A histidine on a strand of the target, surrounded by side chains from the binder's first helix, marks the site examined here. The target is a FAS1-like dehydratase domain-containing protein from Bacillales, and the binder is a 93-residue minibinder.

Target sequence: MNSVRHRILMTAEWISDYAQSIEAPVQTTNGNLIAPSTMPIIFWQAFDIPWLSKGEPLLHGSQRFSYQAPITAGMTLDCELALTSKVQKDGRQGKLTFYTHTLVCKCEDELIVTAETVLIRVGDDHDEKMHNG

Starting binder sequence: ETVELSNEVARVAFLMMRVGLFFGIEKQREVLAALSPEERALLREFRATAEELRQVPPSLRKDPDEPAPYYIPLWLDESGPPPRYRARITRRL

In silico complex, binder last:
Amino acid sequence: MNSVRHRILMTAEWISDYAQSIEAPVQTTNGNLIAPSTMPIIFWQAFDIPWLSKGEPLLHGSQRFSYQAPITAGMTLDCELALTSKVQKDGRQGKLTFYTHTLVCKCEDELIVTAETVLIRVGDDHDEKMHNG
Amino acid sequence: ETVELSNEVARVAFLMMRVGLFFGIEKQREVLAALSPEERALLREFRATAEELRQVPPSLRKDPDEPAPYYIPLWLDESGPPPRYRARITRRL
Repeated sequence: MNSVRHRILMTAEWISDYAQSIEAPVQTTNGNLIAPSTMPIIFWQAFDIPWLSKGEPLLHGSQRFSYQAPITAGMTLDCELALTSKVQKDGRQGKLTFYTHTLVCKCEDELIVTAETVLIRVGDDHDEKMHNG
Repeated sequence: ETVELSNEVARVAFLMMRVGLFFGIEKQREVLAALSPEERALLREFRATAEELRQVPPSLRKDPDEPAPYYIPLWLDESGPPPRYRARITRRL
């Protein structure tokens, strides 16, 4: 299976840093900072993704976030990033390969957020195959 | 309840997310500083809408026994000519 896991500590400092990077004011609940809704996008920086080659640049095709609860400062998130679909299509400039990744983040076994990211590679596919689940 | 944001708002929101995805916070700061005043206003519209919809009071939920509402953000829709950036924010009640 093409997946990697990482435990992520949501510090108030990191939440504030991300909020500033997108010009978002920081909000609180019960005195705890709430991460802006797009913050899981930078969790990708915490993962080493061995099934994606370093060849041609990847394009960002789509992005979804689905929340069960807000991310707040002090949470430790158990995160799993998995390649859930790989589809090849013909495009105007040759083959397009669509990689769907799903990020699942839990706190104390409770689902907090799921994110779906579709990445697109143009041209011949040099990335690793999907593994059987 | 679903709010669809304009193509212009979606484009700027997607830009910032793409930068974060591939390059991280420090590059997002650089890109933010390079945005025009109009682009920064579009980003503020995206953020304000997203935060407003995330904060659903319990009294507005249709079934109090169901899980908290989902917040579903944006995607790029390239299905039609011309391709357009799409952004929808959905609150499930």

All structures and effects on binding are computed, not measured. Target residues are identified as such throughout, and all others belong to the binder.

At the start, F14, R18, L21 and F22 gather around that histidine, target H60. Binder helices 2 and 3 meet the target helix and loop spanning D17 to Q27, while binder strand 2 pairs with the backbone of target G61 and Q63. Each design is made from and compared with the best so far, called the reference.

## Design 1: L21F, R29L

The L21F/R29L variant is built from the starting binder and is predicted to bind far more weakly. In the reference, L21 of helix 1 sits against target I41, W44 and H60, and R29 of helix 2 forms a salt bridge with target D17. The variant cannot be placed reliably on the target. Crowding by the larger ring or loss of the charge pair could be responsible, and neither change is kept.

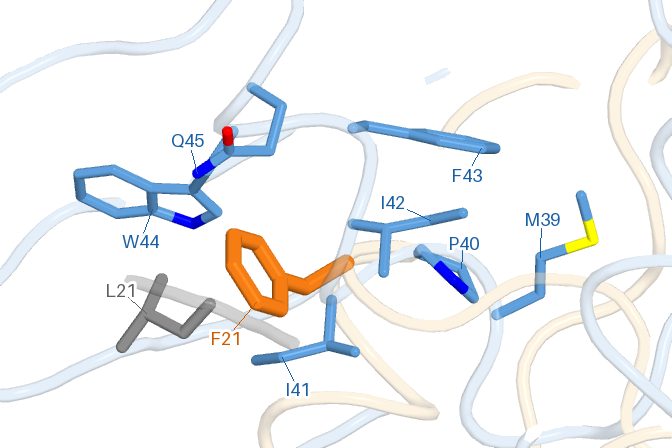
L21F is overlaid on the reference pose near target I41, W44 and Q45, with the old side chain gray, the new one orange and target residues blue. The close-ups each come from a single predicted structure, whose polar contacts are dashed; a bond that most other predictions lack is treated as absent in the text.

## Design 2: M16Y, F46D, I72Q

For M16Y, F46D and I72Q together, the prediction is a large impairment. M16 in helix 1 originally contacts target I22, F46 in helix 3 covers target T38, and I72 in strand 2 grazes target F65. No dependable complex emerges for the variant. Placing more polar groups at these hydrophobic positions plausibly disrupts packing, and the reference stands.

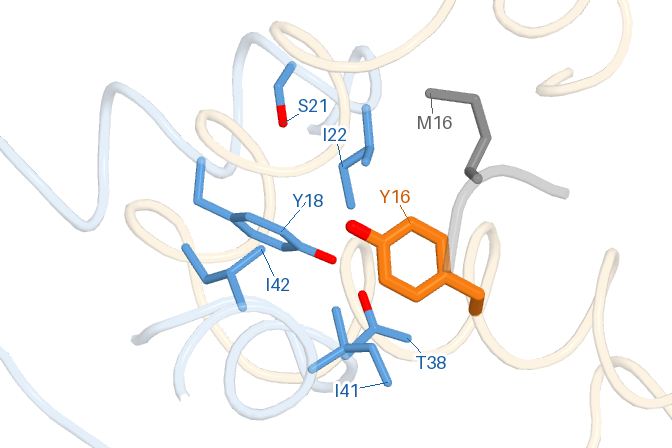
M16Y is superimposed on the reference pose beside target Y18, I22 and T38.

## Design 3: F22L, E51R

By the model's reckoning, the F22L/E51R variant is a much weaker binder than the reference. L22 keeps the backbone hydrogen bond to target Q45 but loses the ring's packing against target L58, H60 and L119. In helix 3, R51 contacts target Q27 as E51 does, while elsewhere R29 loses its hydrogen bond to the target D17 backbone. The missing ring is the likelier cause, though it is not tested alone. Both changes are discarded.

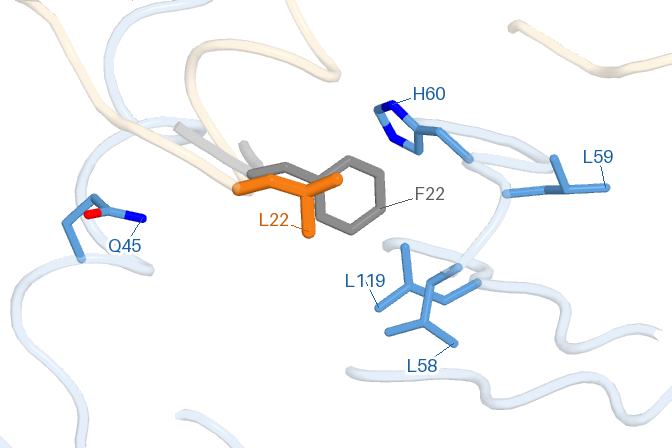
F22L is shown with target Q45, L58, H60 and L119.

## Design 4: Q28H, R47Y, Y70G

When Q28H, R47Y and Y70G are introduced, the modelled complex is tighter. H28 in helix 2 retains the hydrogen bond to target S21 and adds packing against target Y18, S21 and I22. In helix 3, where R47 rests only on target A24, Y47 also reaches target I22, P36 and T38, hydrogen bonding to the threonine. G70 trades side-chain contact with target Y67 for a backbone hydrogen bond, extending the strand pairing.

Rings with polar groups appear to suit this partly hydrophobic surface, although no single change can be credited. All three enter the reference.

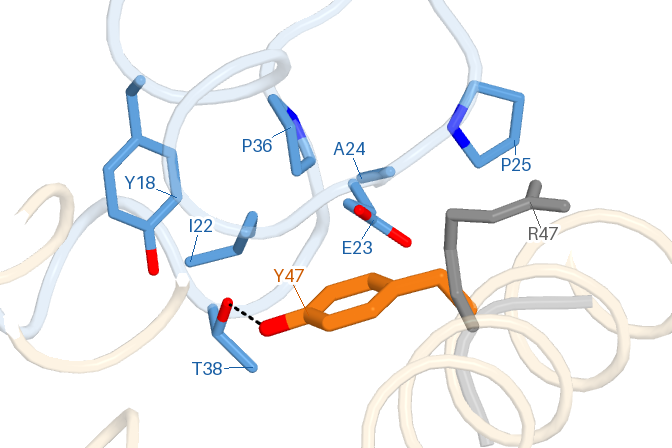
R47Y is shown among target I22, A24, P36 and T38.

## Design 5: R40N, L43K

If R40N and L43K are engineered into this binder, the target is expected to find it a far looser partner. In helix 3 of the reference, R40 pairs with the charge of target E23 and L43 lies against target I22. The variant's placement is uncertain, but asparagine cannot form the salt bridge, and lysine would bring charge to a hydrophobic contact. Neither is retained.

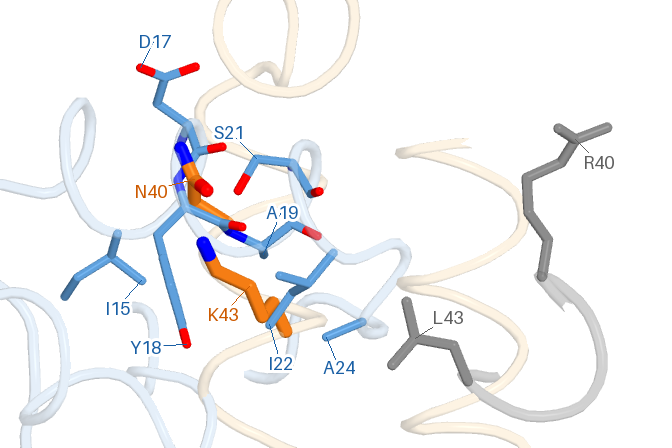
L43K and R40N are mapped onto the reference pose near target S21, I22 and A24.

## Design 6: I72L, E78Y

Built from the reference, the I72L/E78Y variant is predicted to be neither stronger nor weaker. I72 shares a backbone hydrogen bond with target F65, whereas L72 only brushes that residue. Loop residue E78 has no steady partner, but Y78 reaches target L59 and I120. Gain and loss may cancel, and the reference is unchanged.

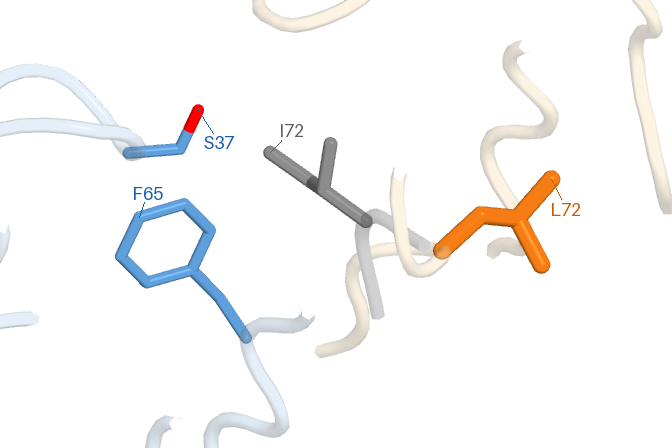
I72L is shown beside target S37 and F65.

## Design 7: M17V, P73D

The computed effect of M17V with P73D is a probable improvement. In helix 1, M17 contacts target T38, Q63 and F65, while the shorter V17 sits against target T38 and I41. In strand 2, P73 hardly engages the target, but D73 forms a salt bridge with target R64. E51 also gains hydrogen bonds to target S37. The new charge pair is a plausible explanation, although valine may contribute. Both changes are carried forward.

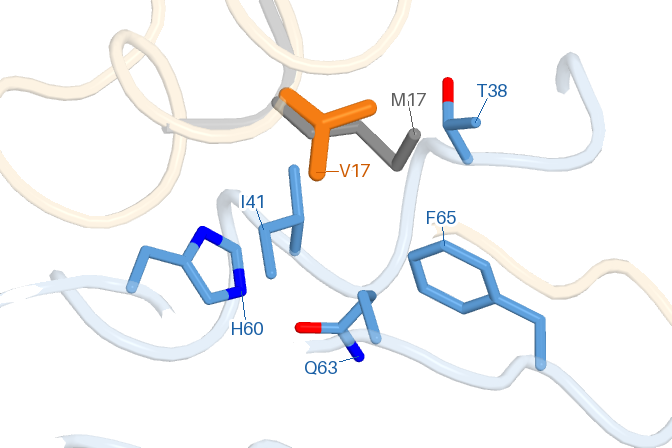
M17V is shown with target T38, I41, Q63 and F65.

## Design 8: F23K

The model rates the F23K variant about as good a binder as the reference. Either side chain at this helix 1 position only skims target Q45, which probably explains why swapping a ring for a charge matters so little. F23 stays.

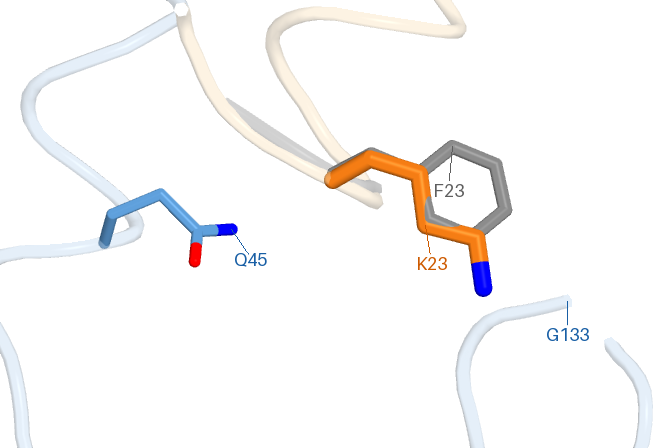
F23K is shown near target Q45.

## Design 9: R44K

With R44K introduced, predicted binding is essentially no different. K44 in helix 3 still lies against target E23 but lacks the arginine's salt bridge. That bridge seems dispensable here, perhaps because R40 also pairs with target E23. The change is not adopted.

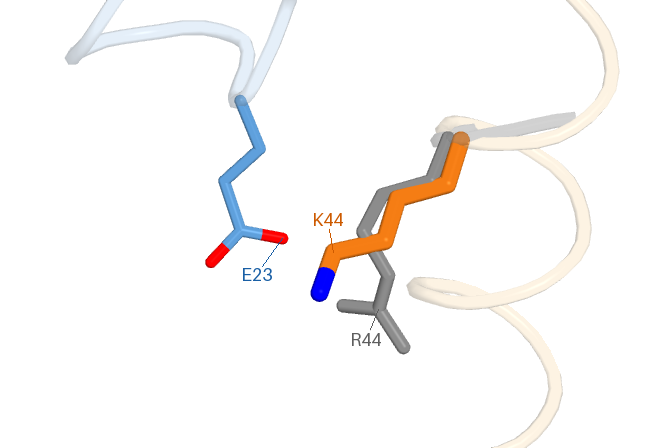
R44K is shown beside target E23.

## Design 10: P67D, P69I

A binder carrying P67D and P69I is expected to be a roughly unchanged partner for the target. In the loop before strand 2, D67 gives up the proline's contact with target P70. Whereas P69 meets only target Q68, I69 spans target Y67 to A69 and adds a backbone hydrogen bond to target Y67. These effects may offset each other, and both prolines remain.

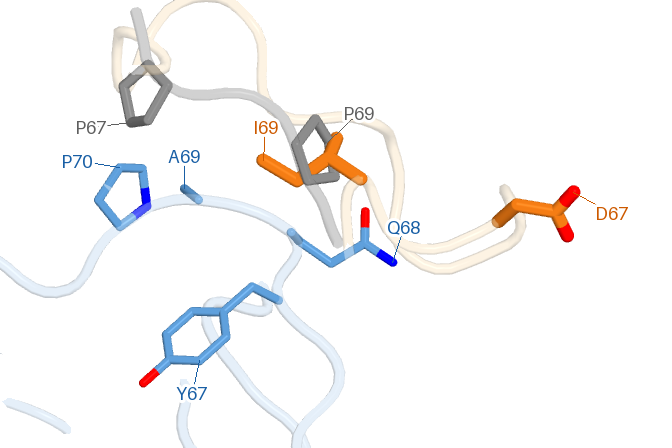
P69I and P67D are shown along target Y67, Q68, A69 and P70.

## Design 11: F22Y, P69Q, I72M

The F22Y/P69Q/I72M variant is made from the reference, and its predicted affinity is about the same. Y22 exchanges packing against target L58, H60 and L119 for hydrogen bonds to the backbone of target L58 and H60. Q69 adds a hydrogen bond to target Q68, and M72 preserves backbone pairing with target F65. Together with design 3, this suggests that position 22 suits an aromatic ring. None of the changes is kept.

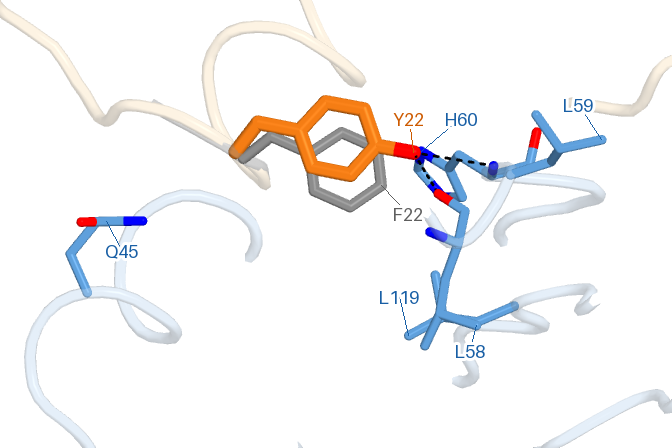
F22Y is shown with target Q45, L58, H60 and L119.

## Design 12: R44Q, G70A, L74F

In combination, R44Q, G70A and L74F are predicted to be roughly neutral. Q44 replaces the salt bridge to target E23 with a hydrogen bond to its backbone. A70 and F74 maintain strand pairing with target Y67 and Q63, and F74 adds packing on the latter, while Y47 loses contact with target T38. The strand positions may tolerate these changes because they bond through the backbone. The reference stands.

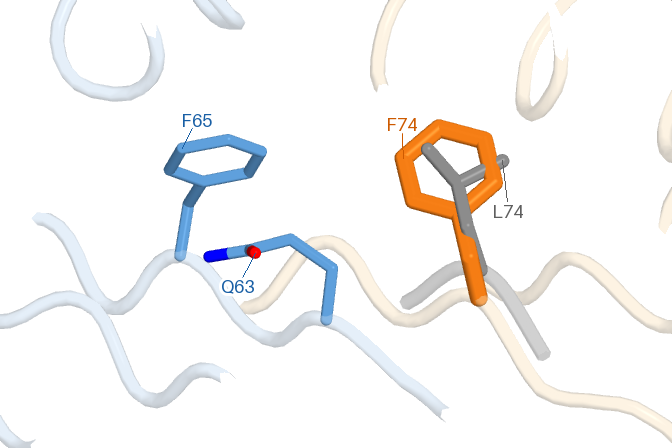
L74F is shown beside target Q63 and F65.

## Design 13: G20R, I25R, Y47M

By the model's estimate, the G20R/I25R/Y47M variant binds about as well as the reference. R20 in helix 1 rests on target I42, which glycine scarcely reaches. R25 in helix 2 trades packing against target D17, Y18 and S21 for a salt bridge with target D17. M47 still covers target I22 and A24 but loses the hydrogen bond to target T38. The exchanges may balance, and none is adopted.

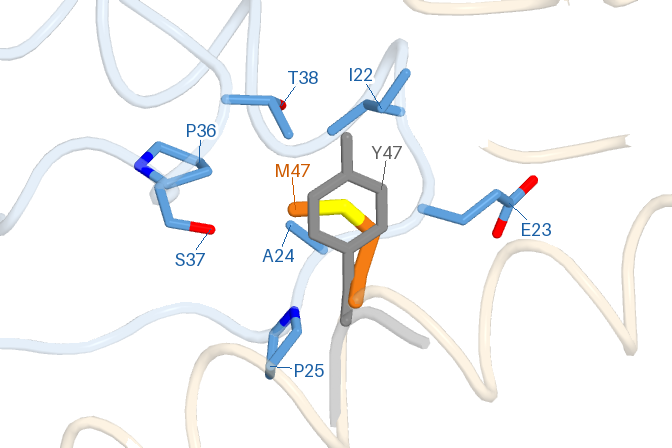
Y47M is shown among target I22, E23, A24 and T38.

## Design 14: Y71D

When Y71D is introduced, the computed complex is tighter. Y71 in strand 2 lies against target R64 and S66, whereas D71 forms a salt bridge with the arginine and a hydrogen bond with the serine. Elsewhere, D65 gains a hydrogen bond to target T29, and E51 loses those to target S37. Because the change stands alone, the gain belongs to it, probably reflecting a better charge match with target R64. D71 joins the reference.

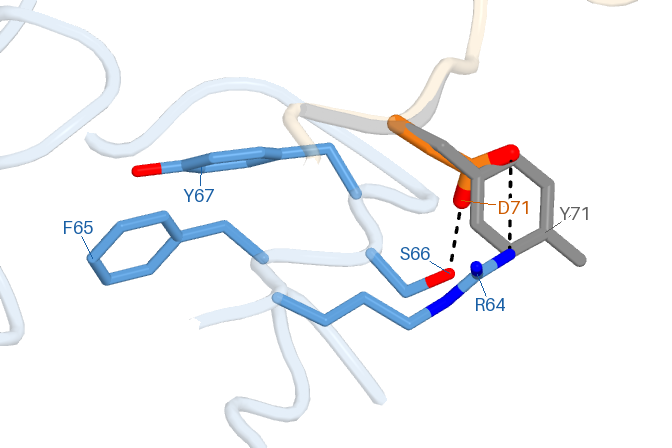
Y71D is shown with target R64, F65, S66 and Y67.

## Design 15: F23S

If F23S is built into the binder, the target is expected to find it much the same partner. Serine, like phenylalanine and lysine, makes only glancing contact with target Q45, again suggesting that this side chain contributes little. F23 is retained.

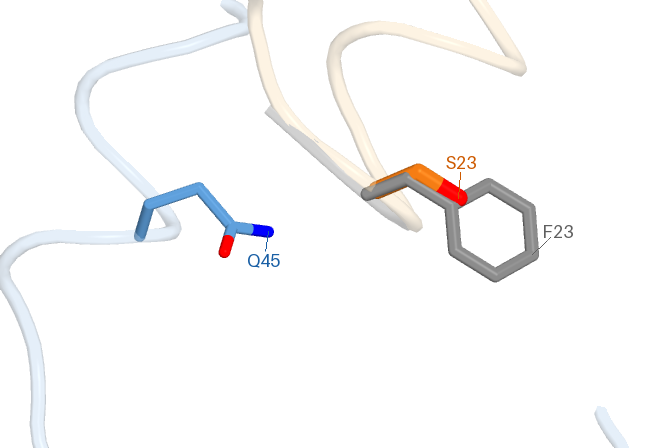
F23S is shown near target Q45.

## Design 16: G20Y, I25E, L76V

Derived from the reference, the G20Y/I25E/L76V variant is predicted to be the weaker binder. Y20 gains packing against target Y18, I41, I42 and Q45, but E25 loses the isoleucine's hold on target D17 and Y18. V76 keeps the backbone bond to target G61. Glutamate may be repelled by target D17, and tyrosine may displace its neighbours, since M16 and H28 also lose contacts. The changes are dropped.

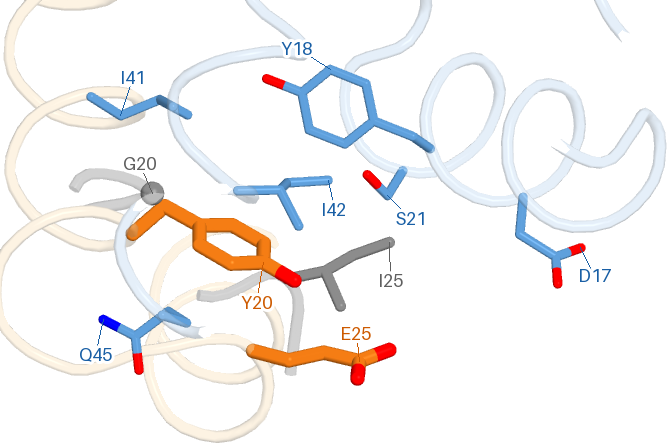
G20Y and I25E are shown with target D17, Y18, I41, I42 and Q45.

## Design 17: I25L, R44L, R54G

For I25L, R44L and R54G, the prediction is a probable impairment. L25 preserves contact with target D17 and Y18. In helix 3, however, L44 cannot form the salt bridge to target E23, and G54 loses the arginine's packing against target I34. Glycine may also destabilize the helix. The helix 3 changes are the likelier causes, though neither is isolated, and the reference is kept.

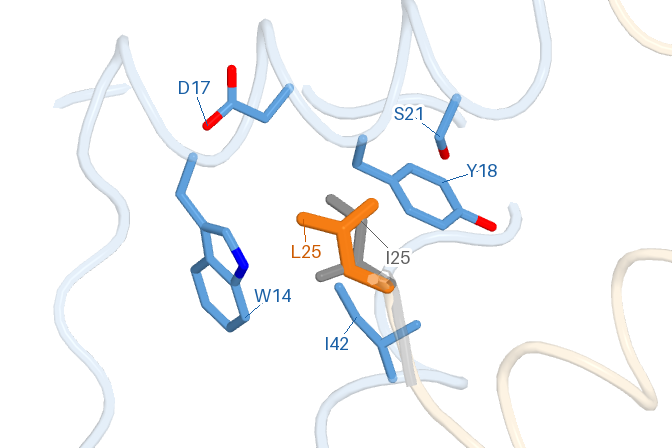
I25L is shown among target W14, D17, Y18 and S21.

## Design 18: R44K, P69Q

The model judges the R44K/P69Q variant a weaker binder than the reference. K44 again loses the salt bridge to target E23, and R40 no longer packs against that residue, while Q69 contacts target Q68 much as proline does. Both changes appear in earlier neutral designs on a different reference, and the contacts do not clearly explain the difference. Neither is carried forward.

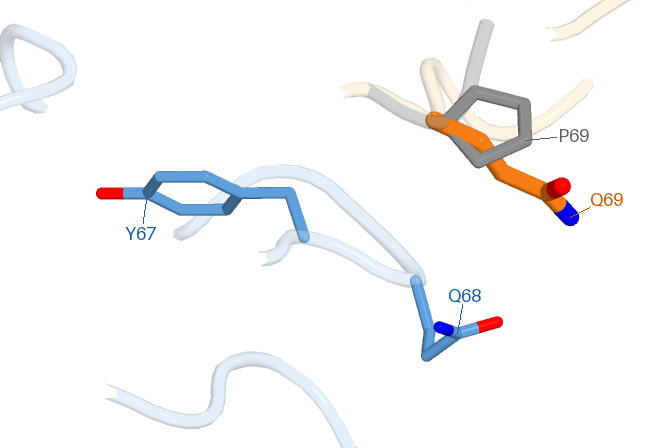
P69Q is shown beside target Y67 and Q68.

## Design 19: G20Y

With G20Y alone, the modelled complex is weaker. Where glycine makes little contact, Y20 presses against target Y18, I41 and I42 and hydrogen bonds to target S21. However, M16 loses target I22, and I25 loses target D17 and Y18. The rigid ring seems to gain its contacts at its neighbours' expense, which the flexible arginine of design 13 may avoid. G20 stays.

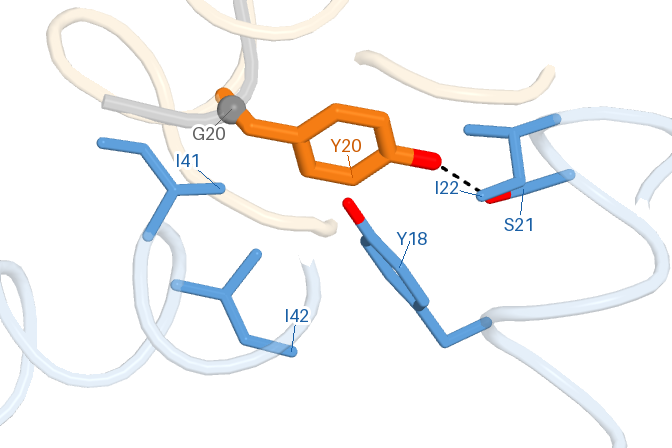
G20Y is shown with target Y18, S21, I22, I41 and I42.

## The resulting binder

The best of the series is design 14, which combines M17V, Q28H, R47Y, Y70G, Y71D and P73D and is predicted to bind far better than the starting binder.

Final binder sequence: ETVELSNEVARVAFLMVRVGLFFGIEKHREVLAALSPEERALLREFYATAEELRQVPPSLRKDPDEPAPGDIDLWLDESGPPPRYRARITRRL

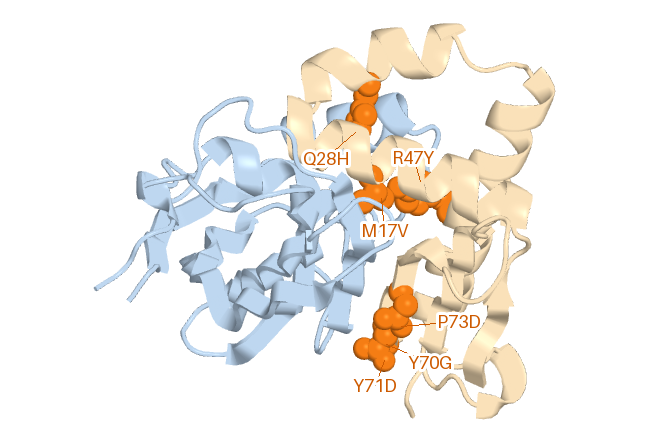
The whole final complex is shown with the target pale blue, the binder pale orange and the side chains that differ from the start as orange spheres.

For this target, the predictions favor a hydrophobic face on helix 1, with F14, L21 and an aromatic residue at position 22 around target H60, and V17 against target T38 and I41. They also favor a strand whose backbone at positions 70, 72, 74 and 76 pairs with target Y67, F65, Q63 and G61, with aspartates at 71 and 73 facing target R64. Of the retained changes, only Y71D is tested alone.

On helices 2 and 3, the favored arrangement places I25, H28, L43 and Y47 over target Y18 and I22, F46 on target T38, and R40 and R44 beside target E23. Position 23 tolerates varied side chains, and position 44 accepts lysine or glutamine in some settings.

The predictions argue against tyrosine at position 20, despite its added contacts. With less certainty, because the changes come in groups, they also disfavor enlarging L21, removing the ring at 22, placing an acid at 25, putting charge at 43 or 46, and giving up the arginines at 29, 40 and 54.